Target, integration host factor from Dietzia: MSLPTLTPEQRAQALEKAAQARQLRAKLKEDIAAGKVTLPALMDDEFGPYADTPEIVNKTKVVQLLQAVKGIGTVKAETLMAQCNIAENRRLGGLGRDQRRRLTQALAEVTG

Starting design, a 68-residue minibinder: SEAEEQERLLVAQVAKAVAELAGKFEDEDDVRVFTAYLSKEQGVHISEKYVQALVGVWKKAMAKLRAQ

Predicted starting complex, target first:
Amino acid sequence: MSLPTLTPEQRAQALEKAAQARQLRAKLKEDIAAGKVTLPALMDDEFGPYADTPEIVNKTKVVQLLQAVKGIGTVKAETLMAQCNIAENRRLGGLGRDQRRRLTQALAEVTG
Amino acid sequence: SEAEEQERLLVAQVAKAVAELAGKFEDEDDVRVFTAYLSKEQGVHISEKYVQALVGVWKKAMAKLRAQ
Repeated sequence: MSLPTLTPEQRAQALEKAAQARQLRAKLKEDIAAGKVTLPALMDDEFGPYADTPEIVNKTKVVQLLQAVKGIGTVKAETLMAQCNIAENRRLGGLGRDQRRRLTQALAEVTG
Repeated sequence: SEAEEQERLLVAQVAKAVAELAGKFEDEDDVRVFTAYLSKEQGVHISEKYVQALVGVWKKAMAKLRAQ
């Protein structure tokens, strides 16, 4: 009989992985704010500097990515998501083709 | 079933670990990654929803204790 047991080493490694992912998510948001990465490009699977870590991109909440765009705060991000039929907690990788198209168009109108 | 029992036991251990490490986690995505790593290491599926729910309960309990 083999019962699962967490060792201190496994907990420490899991914690380190969580911290590393958090730092990458924060860096992604910084790159969006700086214009080095754009949300339309990410929705078109053009991950640029993040091509080697697609799970970081795809597992980030859409609302957080929108709020990273210069000029888009909490209210605007929520409004854009509602307009595009995107659930509040939806992650980027879970967006359907129509939702990606609508959000890209909406972003062009707001930023352009 | 045996698989359900293994998940239940591991989820309890993960939730306890998250509770003990509460100051190290900033948001639910930290818990998600923590949980996903351990699920892979143990080869046992762990429901992220159950872990998040237990962490939520723990946080509410700790808030009540601090308010006393």

The site runs from the target's N-terminal loop (Met1 to Leu6) along a helix bearing Arg11, Ala14 and Leu15 to a basic patch of Arg22, Arg25, Lys61 and Arg91. The binder faces it with two helices and their connecting loop.

All structures and changes in binding here come from computation, not measurement. Each variant adds one binder mutation to the baseline, the best design so far.

## Glutamine 42 to lysine

What is your verdict on glutamine 42 to lysine: a help, a hindrance, or neither for binding?

Result: A predicted hindrance. In helix 2, Gln42 touches the target's Leu6 and hydrogen-bonds to its Gln10 and Thr5 backbone. Lysine trades these for a bond to target Gln13, the pose shifts, and the binder's own Gln13 loses its hold on the target's loop.

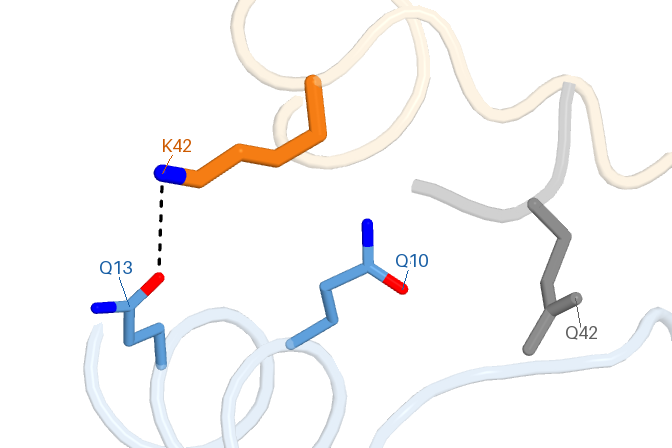
Glutamine 42 (gray) to lysine (orange) near target Gln10 and Gln13 (blue), with the old binder laid onto the new pose. Here and below, any dashes link polar atoms that lie close in one sampled model; the text goes by what most predictions agree on, which may be fewer bonds.

## Alanine 17 to proline

Compared with the baseline, does alanine 17 to proline improve binding?

Result: No, predicted binding declines. Proline keeps alanine's contact with target Arg11 and adds Leu6, while binder Gln42 loses its bond to target Thr5. Lacking a backbone amide hydrogen, proline may disturb helix 1.

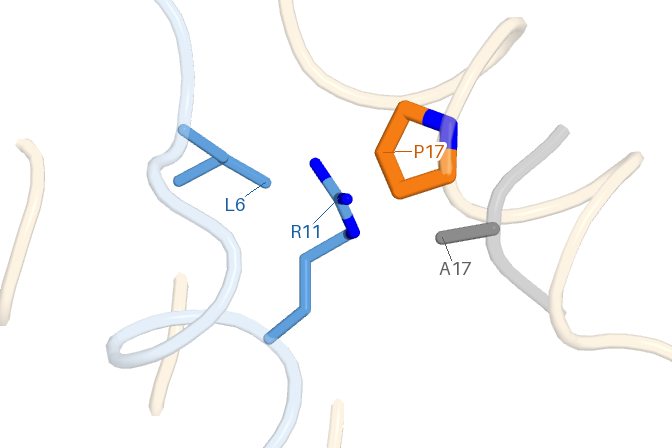
Alanine 17 to proline, with target Leu6 and Arg11.

## Leucine 38 to alanine

Which bin takes leucine 38 to alanine: stronger binder, weaker binder, or no change?

Result: A much weaker binder, by prediction. Leu38, in helix 2, nestles against target Leu6, Gln10 and Ala14. The variant cannot be placed reliably, perhaps because a methyl group leaves that space unfilled.

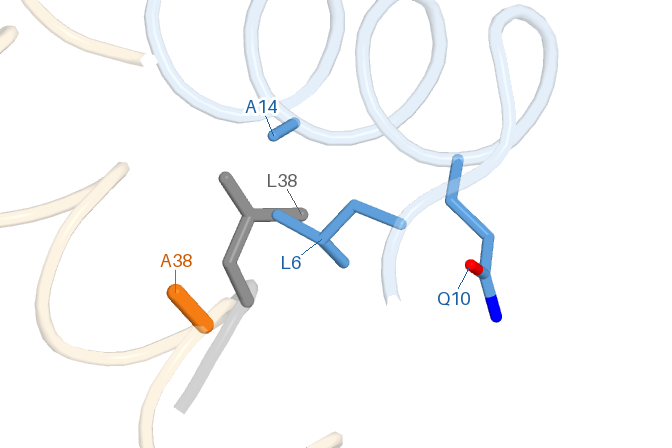
Leucine 38 to alanine, with target Leu6, Gln10 and Ala14.

## Leucine 38 to lysine

How does leucine 38 to lysine affect recognition of the target?

Result: Modelled recognition suffers. Lysine still reaches target Leu6 and Ala14 but loses Gln10, and binder Gln13 loses its hydrogen bonds. The long chain probably replaces some of leucine's bulk, as alanine cannot, but brings charge to a largely nonpolar spot.

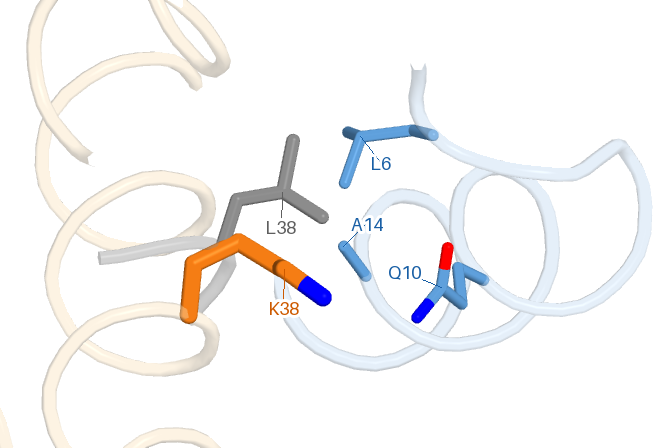
Leucine 38 to lysine, with target Leu6, Gln10 and Ala14.

## Glutamine 6 to tyrosine

Should we worry about what glutamine 6 to tyrosine does to binding?

Result: No, predicted binding stays about level. Gln6, early in helix 1, only grazes target Ser2 and Pro4. Tyrosine rests against Met1 and Pro4, but contact at this edge seems worth little, and the mutation is not kept.

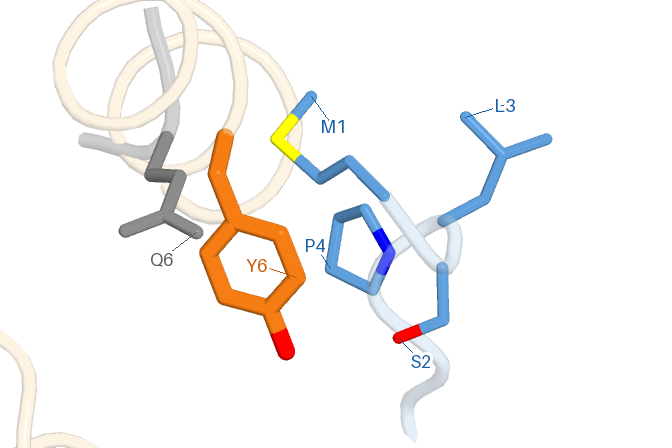
Glutamine 6 to tyrosine, with target Met1 through Pro4.

## Alanine 36 to serine

Is alanine 36 to serine a help, a hindrance, or neither?

Result: Neither, really, in the prediction. Both residues sit in helix 2 without lasting contact with the target. Contacts elsewhere rearrange to no net benefit, so the baseline stands.

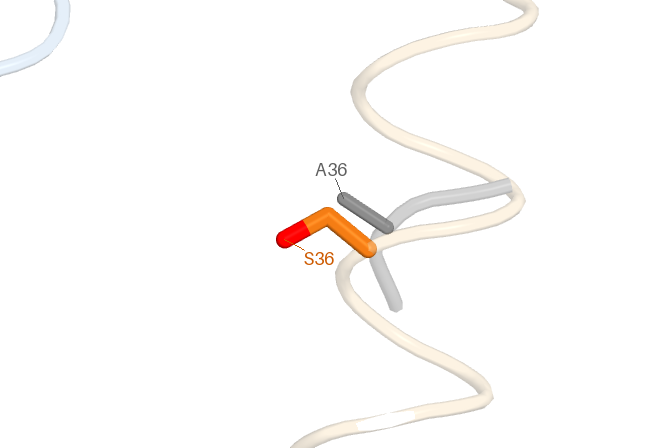
Alanine 36 to serine, with no target residue near enough to draw.

## Aspartate 27 to glycine

Does the aspartate 27 to glycine variant bind better than the baseline?

Result: No, computed binding declines sharply. Asp27, in the connecting loop, forms a salt bridge with target Arg25, whereas glycine makes no consistent contact. Binder Asp29 picks up a bridge to Arg25, apparently without compensating. Glycine may also loosen the loop.

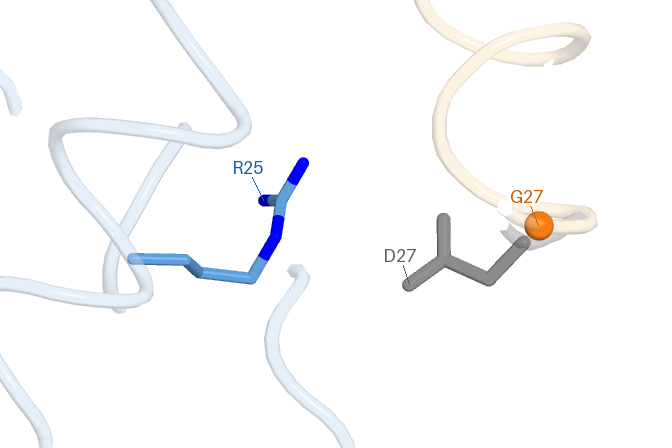
Aspartate 27 to glycine, with target Arg25.

## Leucine 9 to glutamate

Where would you sort leucine 9 to glutamate: stronger, weaker, or unchanged?

Result: A stronger predicted binder, and the new baseline. In helix 1, Leu9 touches target Leu3; glutamate keeps that contact and adds Pro4. Its carbon stem can still pack, and its charge may suit this generally basic site, though no salt bridge appears.

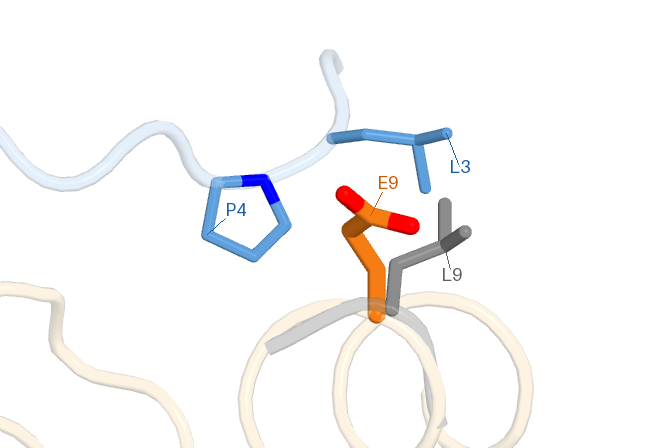
Leucine 9 to glutamate, with target Leu3 and Pro4.

## Glutamine 42 to glutamate

What happens to recognition when we change glutamine 42 to glutamate?

Result: Predicted recognition improves, and Glu42 joins Glu9 in the baseline. Glutamate retains the contact with target Leu6 and the hydrogen bond to Gln10, while giving up Pro4 and Thr5. Meanwhile, binder Glu9 gains a bond to the backbone of target Leu3, so part of the benefit may be indirect.

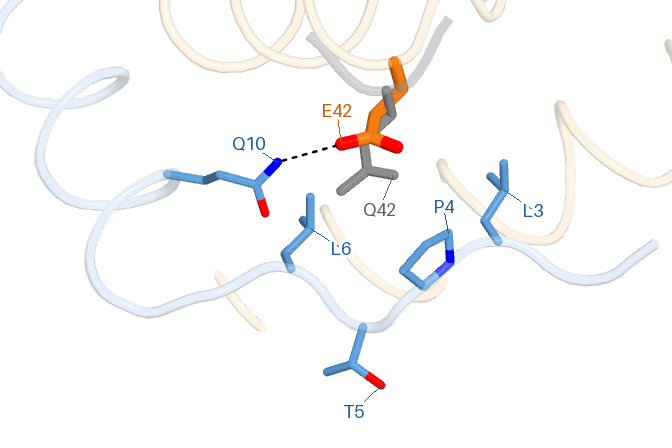
Glutamine 42 to glutamate, with target Leu3 through Leu6 and Gln10.

## Glutamine 13 to histidine

Is changing the binder's glutamine 13 to histidine cause for concern?

Result: Yes, binding is predicted to worsen greatly. From helix 1, Gln13 hydrogen-bonds to the backbone of target Pro4 and Leu6 and lies against Thr5 and Leu6. Histidine yields no dependable pose. An amide can donate and accept hydrogen bonds together, in a geometry the ring probably cannot copy.

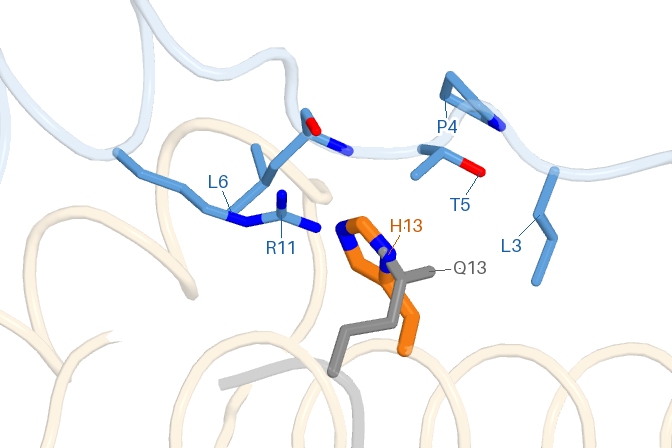
Glutamine 13 to histidine, with target Leu3 through Leu6 and Arg11.

## Glutamate 26 to lysine

Set against the baseline, does glutamate 26 to lysine improve binding?

Result: No, predicted binding is on a par, and Glu26 stays. Lysine loses this loop position's salt bridge with target Arg22 but still leans on that residue. The bridge appears dispensable.

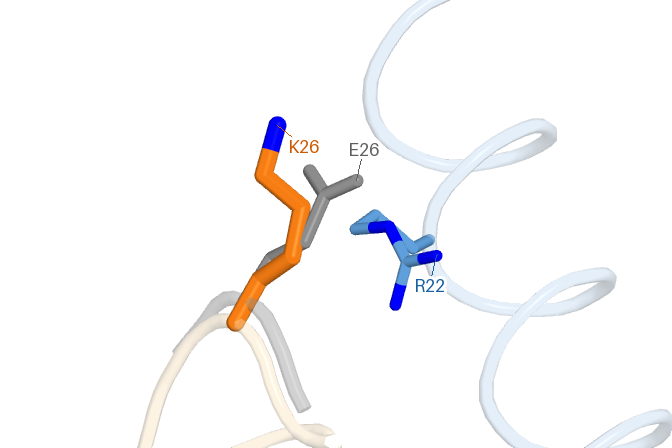
Glutamate 26 to lysine, with target Arg22.

## Leucine 21 to phenylalanine

Stronger, weaker, or no change: where does leucine 21 to phenylalanine belong?

Result: Far weaker, as modelled. In the current baseline, Leu21 of helix 1 fits against target Arg11 and Leu15. Phenylalanine leaves the binder's placement uncertain, suggesting that its rigid ring is too bulky here.

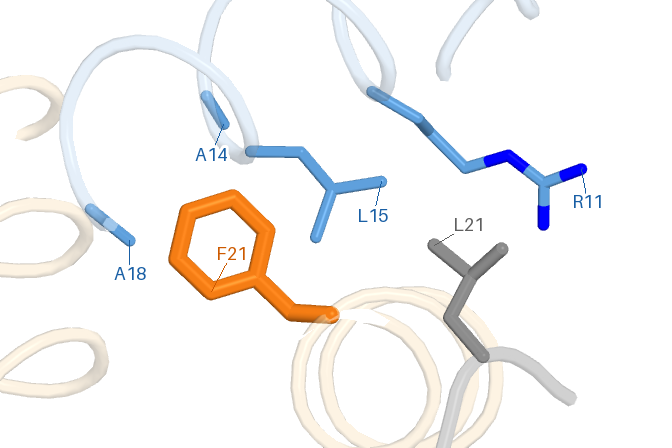
Leucine 21 to phenylalanine, laid onto the earlier pose, with target Arg11, Ala14, Leu15 and Ala18.

## Tyrosine 37 to phenylalanine

What effect does tyrosine 37 to phenylalanine have on recognition?

Result: Computed recognition suffers badly. Both rings lie on target Gln13, Ala14 and Lys17 from helix 2, so local contacts do not explain the drop. The hydroxyl may matter, but tyrosine's hydrogen bond to target Gln13, seen in the starting design, is absent from this baseline. Farther away, binder Glu9 and Leu10 lose contacts with the target's loop.

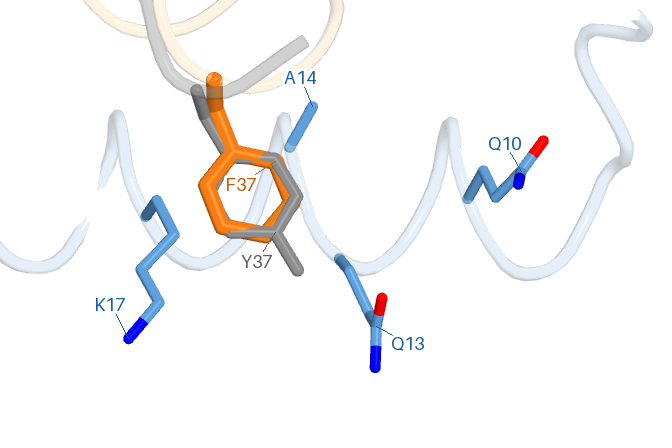
Tyrosine 37 to phenylalanine, with target Gln10, Gln13, Ala14 and Lys17.

## Phenylalanine 34 to glutamine

Should phenylalanine 34 to glutamine worry us?

Result: Yes, binding is expected to worsen markedly. Phe34, in helix 2, covers target Arg11, Ala14 and Leu15. No convincing pose emerges with glutamine, whose smaller, polar side chain presumably suits this surface poorly.

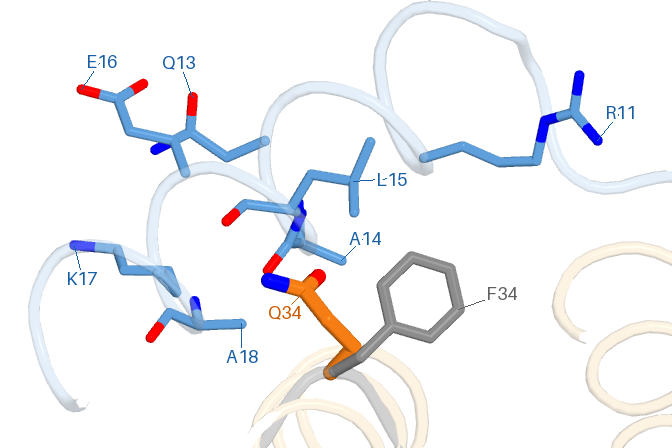
Phenylalanine 34 to glutamine, laid onto the earlier pose, with target Arg11 and Gln13 through Ala18.

## Glutamate 42 to histidine

Would you call glutamate 42 to histidine a help, a hindrance, or neither?

Result: A hindrance, by prediction. Histidine keeps the hydrogen bond to target Gln10 and presses against it, but leaves Leu6, and binder Glu9 loses its bond to target Leu3. Lysine also loses Leu6 here, so that contact may matter, along with negative charge.

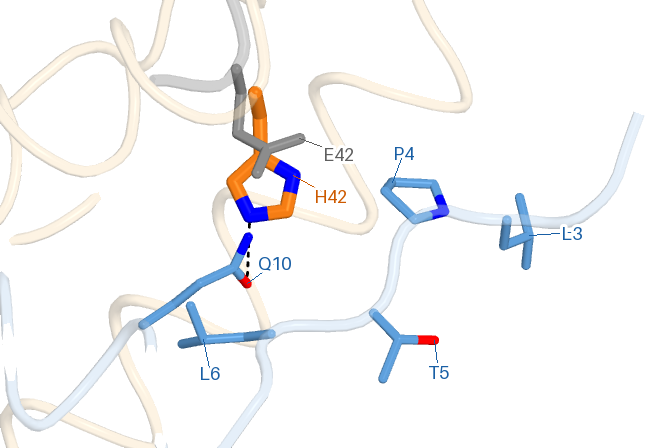
Glutamate 42 to histidine, with target Leu3 through Leu6 and Gln10.

## Aspartate 30 to lysine

Does aspartate 30 to lysine improve on the baseline?

Result: No, predicted binding falls steeply. Early in helix 2, Asp30 touches target Ala18 and forms salt bridges with Arg22 and Arg25. The variant has no reliable pose, plausibly because those arginines repel lysine. Compare position 26, where a charge reversal is tolerated.

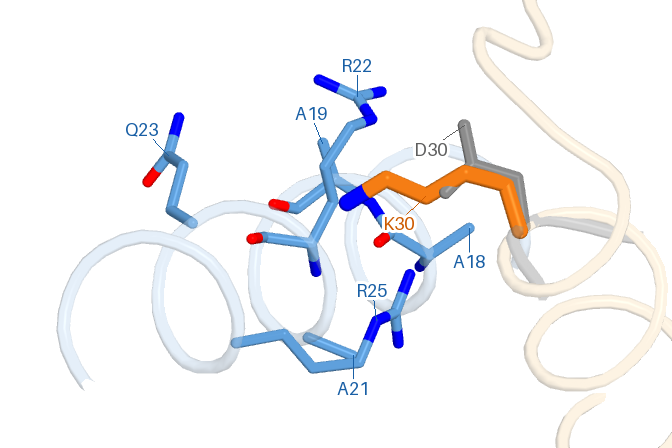
Aspartate 30 to lysine, laid onto the earlier pose, with target residues including Ala18, Arg22 and Arg25.

## Phenylalanine 34 to leucine

Does phenylalanine 34 to leucine go under stronger, weaker, or no change?

Result: Much weaker, in the prediction. Where Phe34 sits on target Arg11, Ala14 and Leu15, leucine gives no trustworthy arrangement. Since both glutamine and leucine fare poorly, the ring's size and flat shape probably matter beyond hydrophobicity alone.

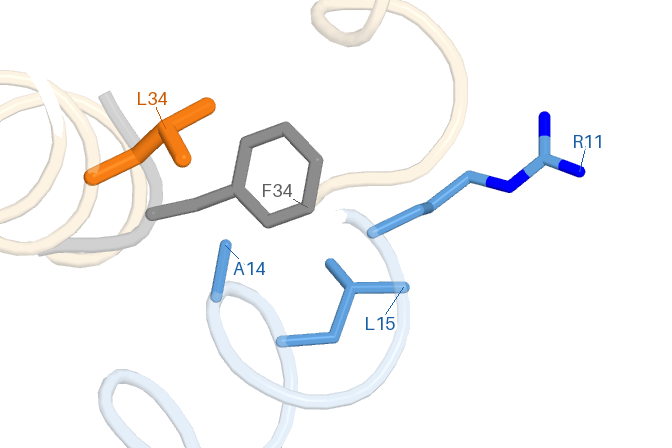
Phenylalanine 34 to leucine, with target Arg11, Ala14 and Leu15.

## What this target wants

The best design carries leucine 9 to glutamate and glutamine 42 to glutamate. It is predicted to bind far better than the start, with a confidently modelled interface.

Its sequence: SEAEEQERELVAQVAKAVAELAGKFEDEDDVRVFTAYLSKEEGVHISEKYVQALVGVWKKAMAKLRAQ

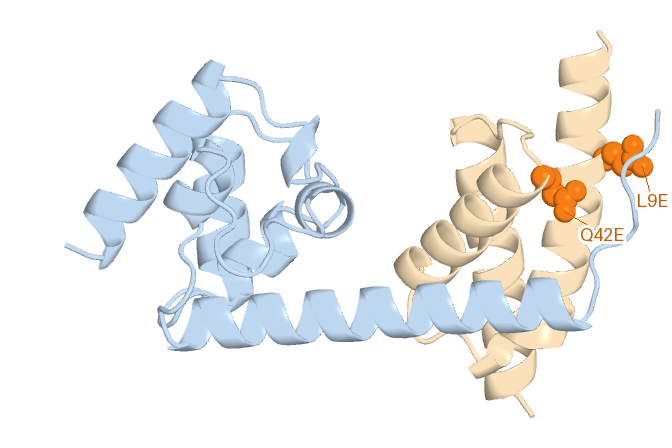
The final complex, target pale blue and binder pale orange, with side chains changed from the start as orange spheres.

Along the target's helix, the predictions favor closely fitted bulk from the binder: leucines at 21 and 38, phenylalanine at 34 and tyrosine at 37. At the target's N-terminal loop, they favor binder Gln13 bonding to the backbone, with glutamates at 9 and 42. Facing target Arg22 and Arg25, they favor aspartates at 27 and 30.

Binder positions 6, 26 and 36 each tolerate the one mutation tried. The predictions argue against proline at 17, glycine at 27, lysine at 30, 38 or 42, histidine at 13 or 42, and shrinking Leu38. Even mild-looking swaps at 21, 34 and 37 carry a large predicted cost.